# Fitting a minibinder to shikimate kinase

How does a small protein grip a surface where greasy side chains lie among hydroxyl groups and charges? Covering nonpolar atoms is generally favorable, but a polar group that loses its water needs a new partner. That is the problem posed by two helices and their adjoining loops on our target, a shikimate kinase from a marine sediment metagenome.

Target sequence: MVISAFCGTGKSYLCEQSFDLKYIEFECWKYDQSEFPSNYVTDVLSRIGEVDIIFVSTNPMSLNLLIKSGVKVILIYPELQLKDEYLSRYINRCSSYDFIKTLSTYWEIWIRESMANKSCQHVVLTQGQYISDVLSQFIKESK

Our starting binder is helical and 91 residues long: SNEKEARRLRTLYRLILVHATVAIDRFQLLIKMGREGKAPKEDIARWKELLKKAQEIIEKAAKDDGSKYAKLNEEAKALDKKSADYLKALQ

Modelled complex:
Amino acid sequence: MVISAFCGTGKSYLCEQSFDLKYIEFECWKYDQSEFPSNYVTDVLSRIGEVDIIFVSTNPMSLNLLIKSGVKVILIYPELQLKDEYLSRYINRCSSYDFIKTLSTYWEIWIRESMANKSCQHVVLTQGQYISDVLSQFIKESK
Amino acid sequence: SNEKEARRLRTLYRLILVHATVAIDRFQLLIKMGREGKAPKEDIARWKELLKKAQEIIEKAAKDDGSKYAKLNEEAKALDKKSADYLKALQ
């Protein structure tokens, strides 16, 4: 199962609770930018089928290339009106001021970008929800 | 087993698409930049030939039963690398 999840949706919490699930997270900053996005996407492809969950970046270059390769991606993001709830999540986990300011500035733009995506299955989180609250419906599809 | 081989072939097909798609995008950019007066005409002609080869790789992979995927992937990777090198040289 390949998931592209918005910041603050609870990836770390899911991984702590689910001892039976194997997962890998692929972060764009770890890759040589002169060969990005193909170097990132080829690594993701090499691990499909090896773990239960693969978390991929929301970065449009790598996400779009992964989708074009024929990989099914589940896009998980919050409802637009949950901005204050998510800013509170970032504060409570001690995110940097620059990170919180960036998320506050681009919240609507980025959520609407996710809403407009027509290439992925969408899972929209409501108030108080995390990925763990919705994941059970997808576990069997990855096996 | 058959499941393991099928998974391997699906991965190879996806890799072919990844490498060929990136190459196509970069060669299209190189051709555009060359037409705007930034590159010699022989370079533009070379990039058009390489673009066509990348497009043909996708077409061949779509028609293939998997027996040529390893070879097509090596060809796509080579074009991916060339497209990156050409673009870097113009910057």

Every structure and binding outcome here is computed rather than measured. Each trial is compared with the baseline, the best design so far, and swaps carry forward only when they improve on it.

## Trial 1

Problem: With tyrosine in place of Ala84, on its third helix, is the binder predicted to hold the target more or less avidly?

Solution: Far less avidly, the prediction says. Ala84 only grazes the target's Ser34, and with tyrosine the binder cannot be placed reliably. A rigid ring may fit poorly here, though the contacts do not settle the cause.

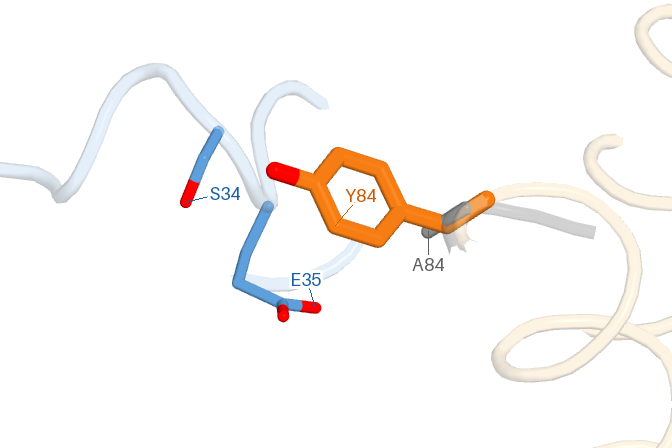
Tyrosine in place of Ala84, with the old side chain gray, the new one orange, and the target's Ser34 and Glu35 blue. Throughout, dashed lines are the polar contacts of just the one model drawn; only those that persist from model to model count as bonds in the text.

## Trial 2

Problem: Would we expect proline in place of Val18, on the binder's first helix, to weaken binding?

Solution: Yes, much weaker binding is predicted. Val18 nestles among the target's Ser38, Val41 and Leu65, whereas the variant has no dependable bound arrangement. Proline lacks a backbone amide hydrogen, so it probably disturbs the helix as well as the packing.

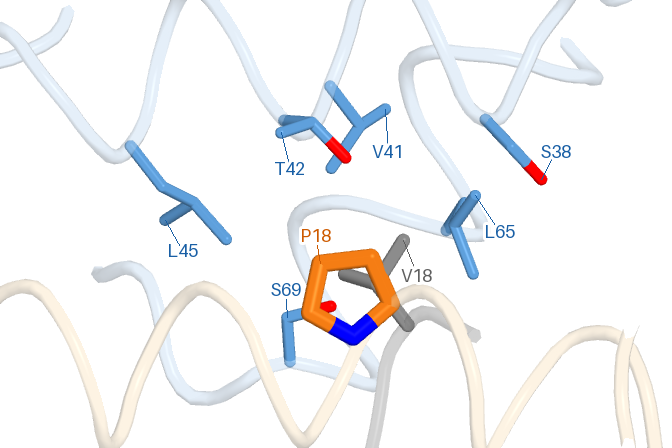
Proline in place of Val18, near the target's Ser38, Val41 and Leu65.

## Trial 3

Problem: Should asparagine in place of Val18 be avoided?

Solution: Yes, predicted binding drops sharply, and no convincing complex emerges. Asparagine is close to valine in size, but its amide needs hydrogen bonds that the side chains of the target's Val41 and Leu65 cannot offer. Burying it is probably costly.

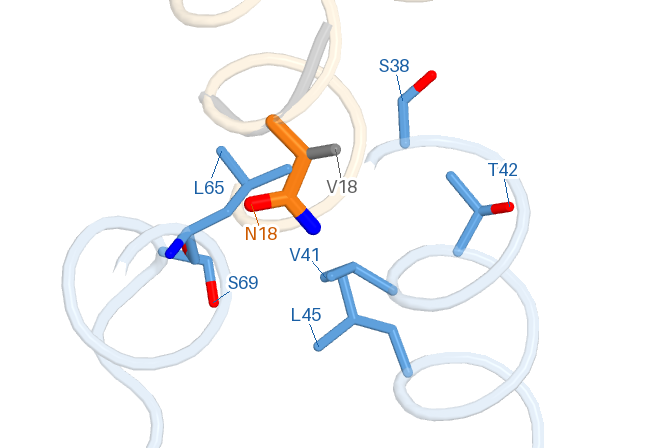
Asparagine in place of Val18, overlaid on the baseline pose beside the target's Ser38, Val41 and Leu65.

## Trial 4

Problem: With isoleucine in place of Leu15, on the first helix, is modelled binding more or less avid?

Solution: Far more avid, by prediction, and this becomes the baseline. Both isomers rest against the target's Thr42 and Leu45, but the binder's Val18 now reaches Thr42 too. Moving the branch closer to the backbone may let the helices sit more snugly together.

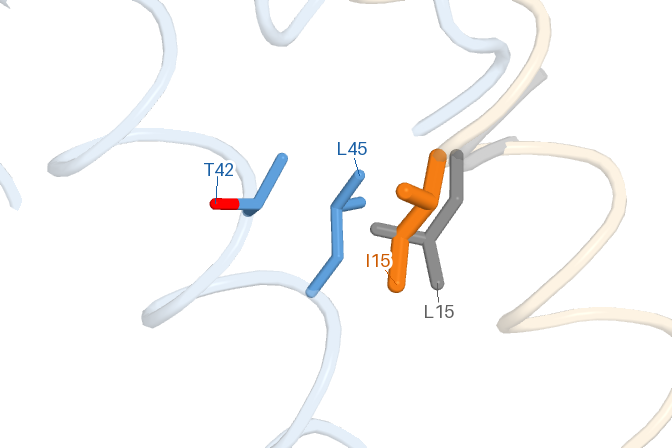
Isoleucine in place of Leu15, with the target's Thr42 and Leu45.

## Trial 5

Problem: Is tryptophan in place of Val22 expected to give poorer binding?

Solution: Yes, far poorer binding is predicted. Val22, a turn beyond Val18 on the binder, leans on the target's Leu65. With tryptophan the binder's placement becomes uncertain, plausibly because the double ring needs more room than this spot allows.

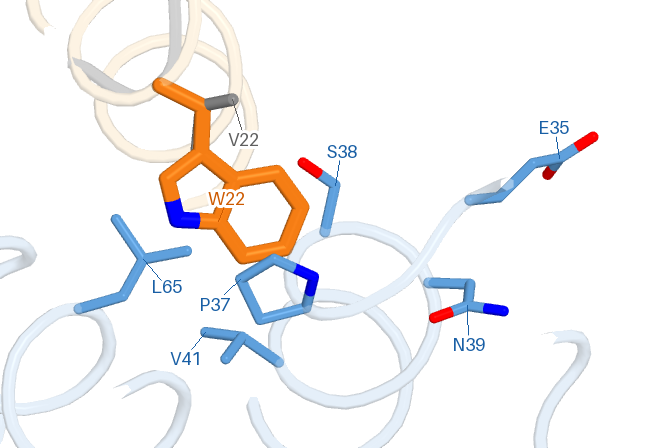
Tryptophan in place of Val22, overlaid on the baseline pose near the target's Pro37, Ser38 and Leu65.

## Trial 6

Problem: Is glutamate in place of Ile15 a swap to avoid?

Solution: Yes, modelled binding falls steeply. Isoleucine lies firmly against the target's Thr42 and Leu45, while glutamate hardly brushes them. A carboxylate prefers water, so it is probably a poor cover for this largely nonpolar patch.

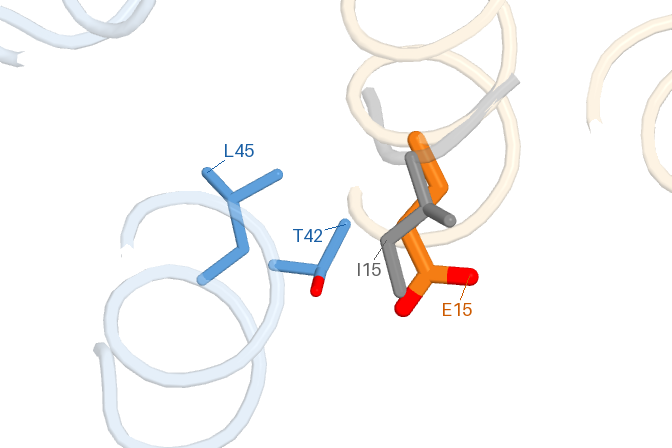
Glutamate in place of Ile15, with the target's Thr42 and Leu45.

## Trial 7

Problem: Does lysine in place of Arg7, early in the first helix, make computed binding more or less avid?

Solution: Apparently neither; predicted binding looks unchanged, and Arg7 stays. Both long, positive side chains merely skim the target's loop at Ile48 and Gly49, so little seems to be at stake.

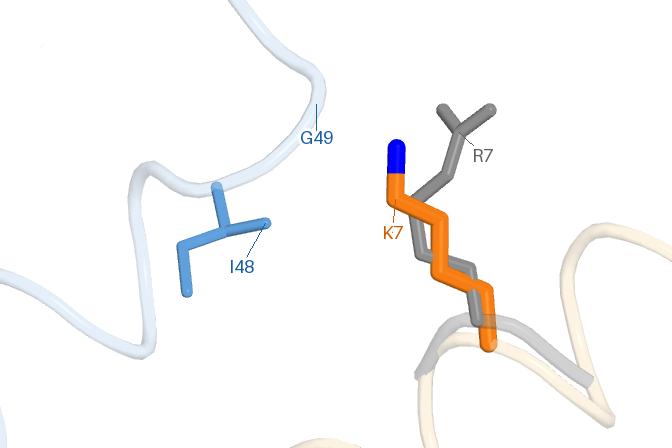
Lysine in place of Arg7, near the target's Ile48 and Gly49.

## Trial 8

Problem: Is binding expected to weaken with tyrosine in place of Leu17 and serine in place of Arg26, both on the first helix?

Solution: Yes, weaker binding is predicted. In the baseline, Leu17 rests on the target's Ser69, and Arg26 grazes the target's Phe36 and Pro37. The variant docks differently: its Tyr17 meets the target's Tyr97, and its Ser26 has no lasting partner. We cannot say which swap causes the shift.

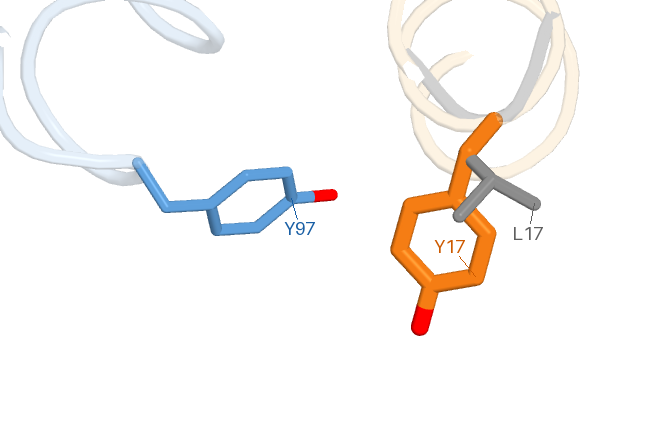
Tyrosine in place of Leu17 beside the target's Tyr97, with the old binder overlaid on the new pose.

## Trial 9

Problem: Should we avoid alanine in place of Leu17?

Solution: Yes, computed binding drops. Alanine loses leucine's contact with the target's Ser69. The binder's Arg14 also stops pressing against the target's Ser69 and Val71, although it gains a hydrogen bond to the Ser69 backbone. Even with the binder's His19 now meeting the target's Thr42, the gains apparently fail to repay the lost packing.

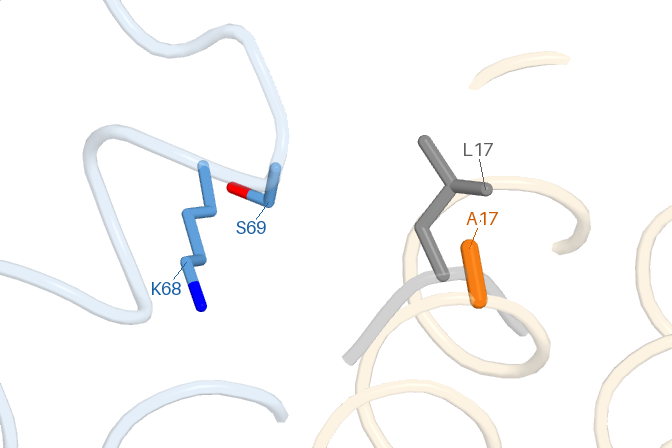
Alanine in place of Leu17, near the target's Lys68 and Ser69.

## Trial 10

Problem: With proline in place of Arg14, is the binder expected to hold on more or less avidly?

Solution: Much less avidly, according to the prediction. Arg14 lies against the target's Leu45, Ser69 and Val71, a reminder that arginine offers a carbon chain as well as a charge. The variant finds no trustworthy position, probably because proline both removes that reach and strains the first helix.

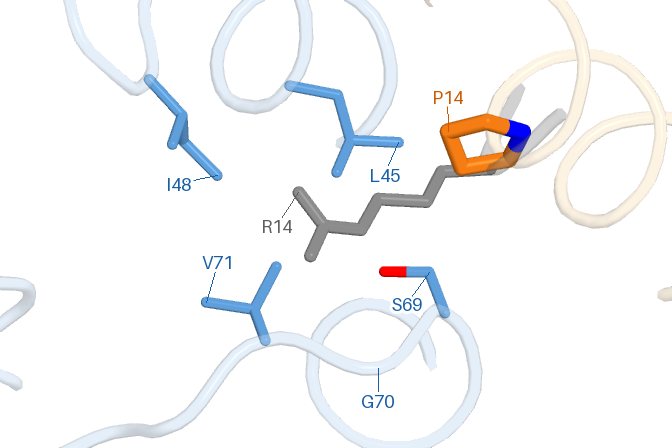
Proline in place of Arg14, with the target's Leu45, Ser69 and Val71.

## Trial 11

Problem: Would we anticipate a drop in predicted binding with serine in place of Asp80, on the third helix?

Solution: Yes, binding is predicted to weaken. Asp80 forms a hydrogen bond with the target's Ser38, and serine, perhaps too short, loses it. The binder's Val18 also slips off the target's Val41. A new hydrogen bond from the binder's Arg7 to the target's Gly49 backbone seems not to compensate.

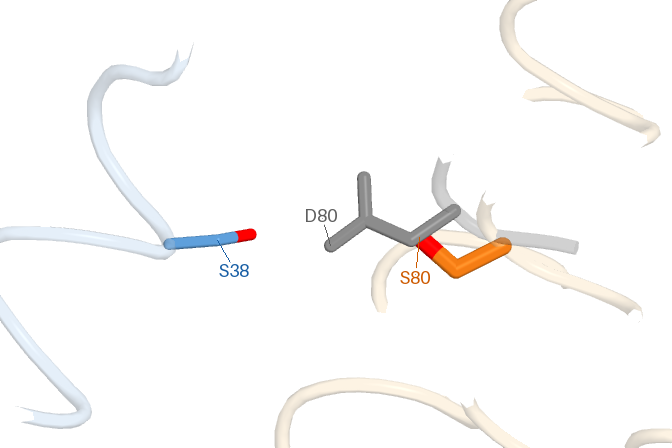
Serine in place of Asp80, with the target's Ser38.

## Trial 12

Problem: Should valine in place of Arg14, together with serine in place of Asp80, be avoided?

Solution: Yes, predicted binding plunges, and the complex is no longer well defined. The swaps remove side chains that meet the target's Leu45, Ser69, Val71 and Ser38. Since Ser80 alone does less harm, Val14 probably adds to the loss, perhaps because it cannot span the surface that arginine covers.

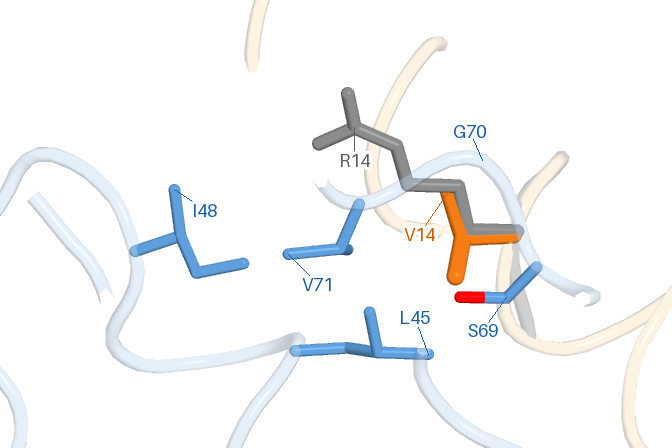
Valine in place of Arg14, overlaid on the baseline pose near the target's Leu45, Ser69 and Val71.

## Trial 13

Problem: Does phenylalanine in place of Arg7 tighten or loosen predicted binding?

Solution: Apparently neither; modelled binding is about the same, so the baseline stands. The ring settles against the target's Ile48, which arginine only skims, and the binder's His19 meets the target's Thr42. Added contact need not bring a predicted gain.

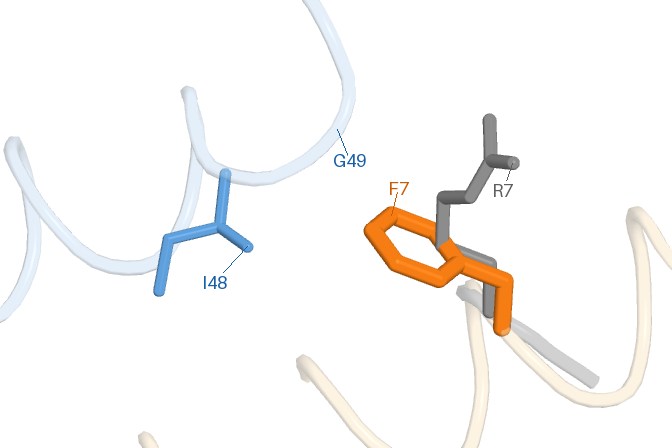
Phenylalanine in place of Arg7, with the target's Ile48 and Gly49.

## Trial 14

Problem: Would we expect asparagine in place of Arg7, plus isoleucine in place of Val18, to weaken binding?

Solution: Yes, a large loss is expected, with no reliable docking. Val18 is hemmed in by the target's Ser38, Val41, Thr42 and Leu65, so even one more carbon may crowd it. The binder's lightly engaged position 7 tolerates other swaps, making Ile18 the likelier cause, but neither change is tested alone.

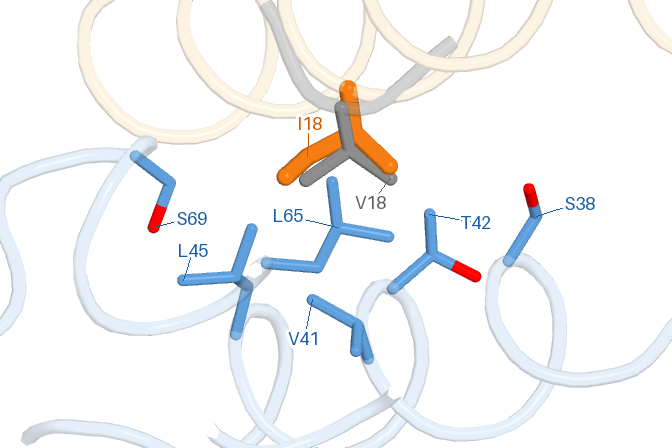
Isoleucine in place of Val18, among the target's Ser38, Val41, Thr42 and Leu65.

## Trial 15

Problem: Should we avoid pairing phenylalanine in place of Ile15 with glutamine in place of Val22?

Solution: Yes, predicted binding declines. Phe15 still covers the target's Thr42 and Leu45, while Gln22 stays against the target's Leu65 and adds Pro37. These contacts do not explain the loss, and neither swap can be singled out.

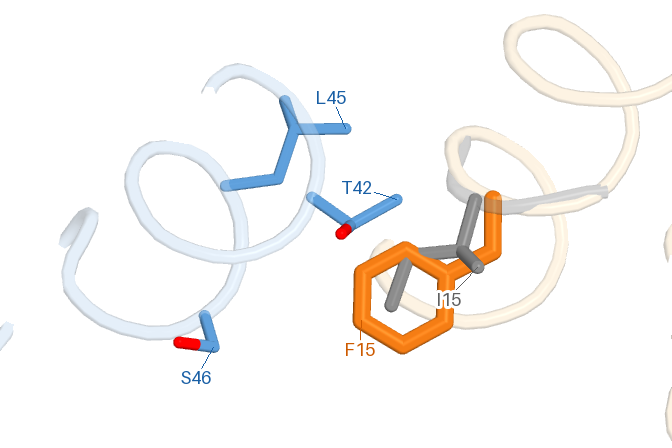
Phenylalanine in place of Ile15, with the target's Thr42, Leu45 and Ser46.

## Trial 16

Problem: With glutamate in place of Asp80, is modelled binding more or less avid?

Solution: More avid, the prediction suggests, so Glu80 joins Ile15 in the baseline. The hydrogen bond to the target's Ser38 persists, and the longer side chain may make it more comfortably. The binder's Arg7 also bonds to the target's Gly49 backbone, but that happens with Ser80 too, so it is unlikely to be the whole explanation.

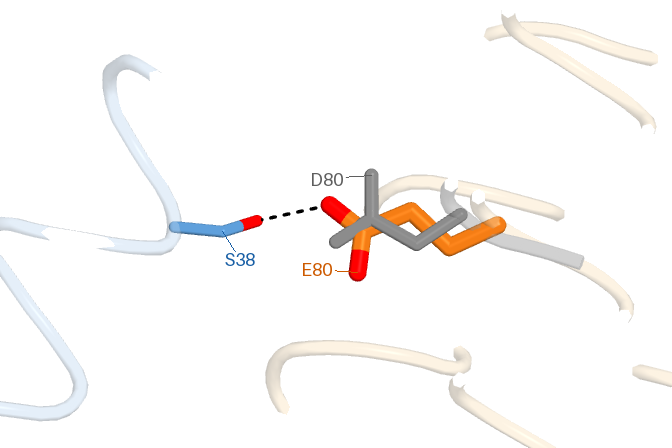
Glutamate in place of Asp80, with the target's Ser38.

## Trial 17

Problem: Would we anticipate a drop in predicted binding with lysine in place of Leu17 and arginine in place of Ala84?

Solution: No, better binding is predicted, and both swaps enter the baseline. Lys17 keeps leucine's contact with the target's Ser69 and adds a hydrogen bond to its backbone. Where Ala84 has no steady partner, Arg84 forms a salt bridge with the target's Glu35. The binder's Asp25 also pairs with the target's Lys68. These polar links plausibly help, though we cannot divide the credit between the swaps.

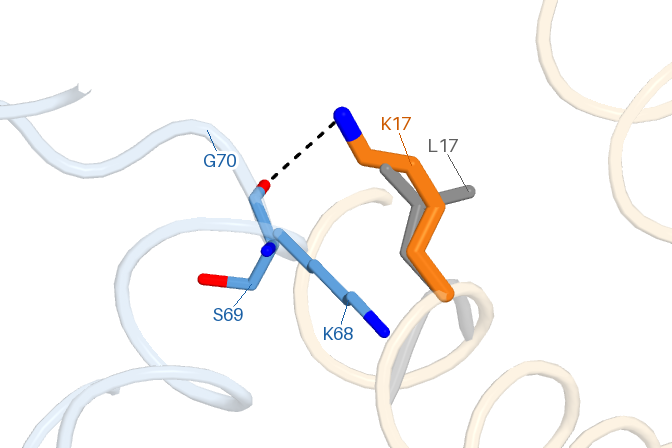
Lysine in place of Leu17, with the target's Lys68, Ser69 and Gly70.

## Trial 18

Problem: Should lysine in place of Arg8, on the first helix, be avoided?

Solution: Not necessarily; it is predicted to be neutral, and Arg8 stays. Neither side chain engages the target consistently, and the charge is preserved.

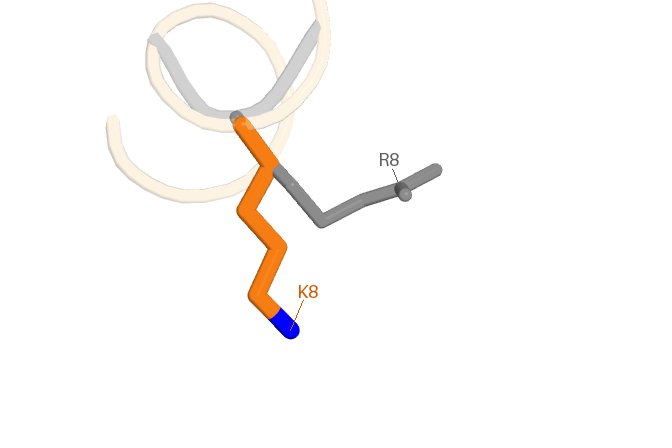
Lysine in place of Arg8, with no target residue near enough to draw.

## What this target wants from a binder

The best design carries Ile15, Lys17, Glu80 and Arg84. It is predicted to bind far better than the start, with a confidently modelled interface.

Final sequence: SNEKEARRLRTLYRIIKVHATVAIDRFQLLIKMGREGKAPKEDIARWKELLKKAQEIIEKAAKDDGSKYAKLNEEAKALEKKSRDYLKALQ

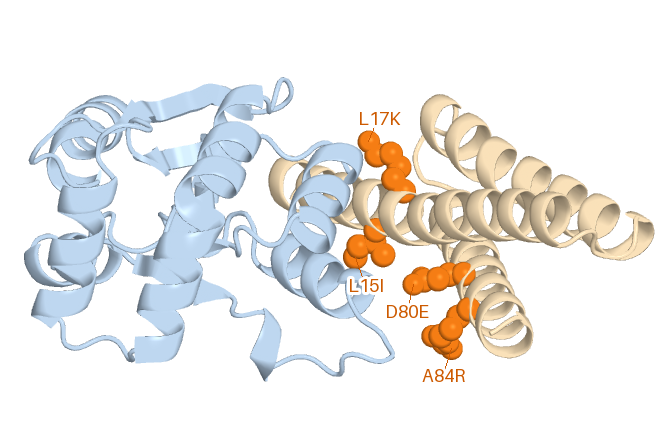
The final complex, with the target pale blue, the binder pale orange, and side chains that differ from the start as orange spheres.

The predictions favor a closely fitted nonpolar core on the binder's first helix. Ile15 covers the target's Thr42 and Leu45, Val18 sits among the target's Ser38, Val41, Thr42 and Leu65, and the binder's Thr21 and Val22 also meet Leu65. Beside this core they favor long side chains, with Arg14 lying across the target's Leu45, Ser69 and Val71, and Lys17 reaching the Ser69 backbone.

Farther out, the favored design has matched polar partners: the binder's Glu80, Arg84 and Asp25 meet the target's Ser38, Glu35 and Lys68, respectively. Binder positions 7 and 8 tolerate the single swaps tried.

The predictions disfavor proline in the binder's contact helix, glutamate at 15, asparagine at 18, bulky rings at 22 or 84, and short side chains at 14, 17 or 80.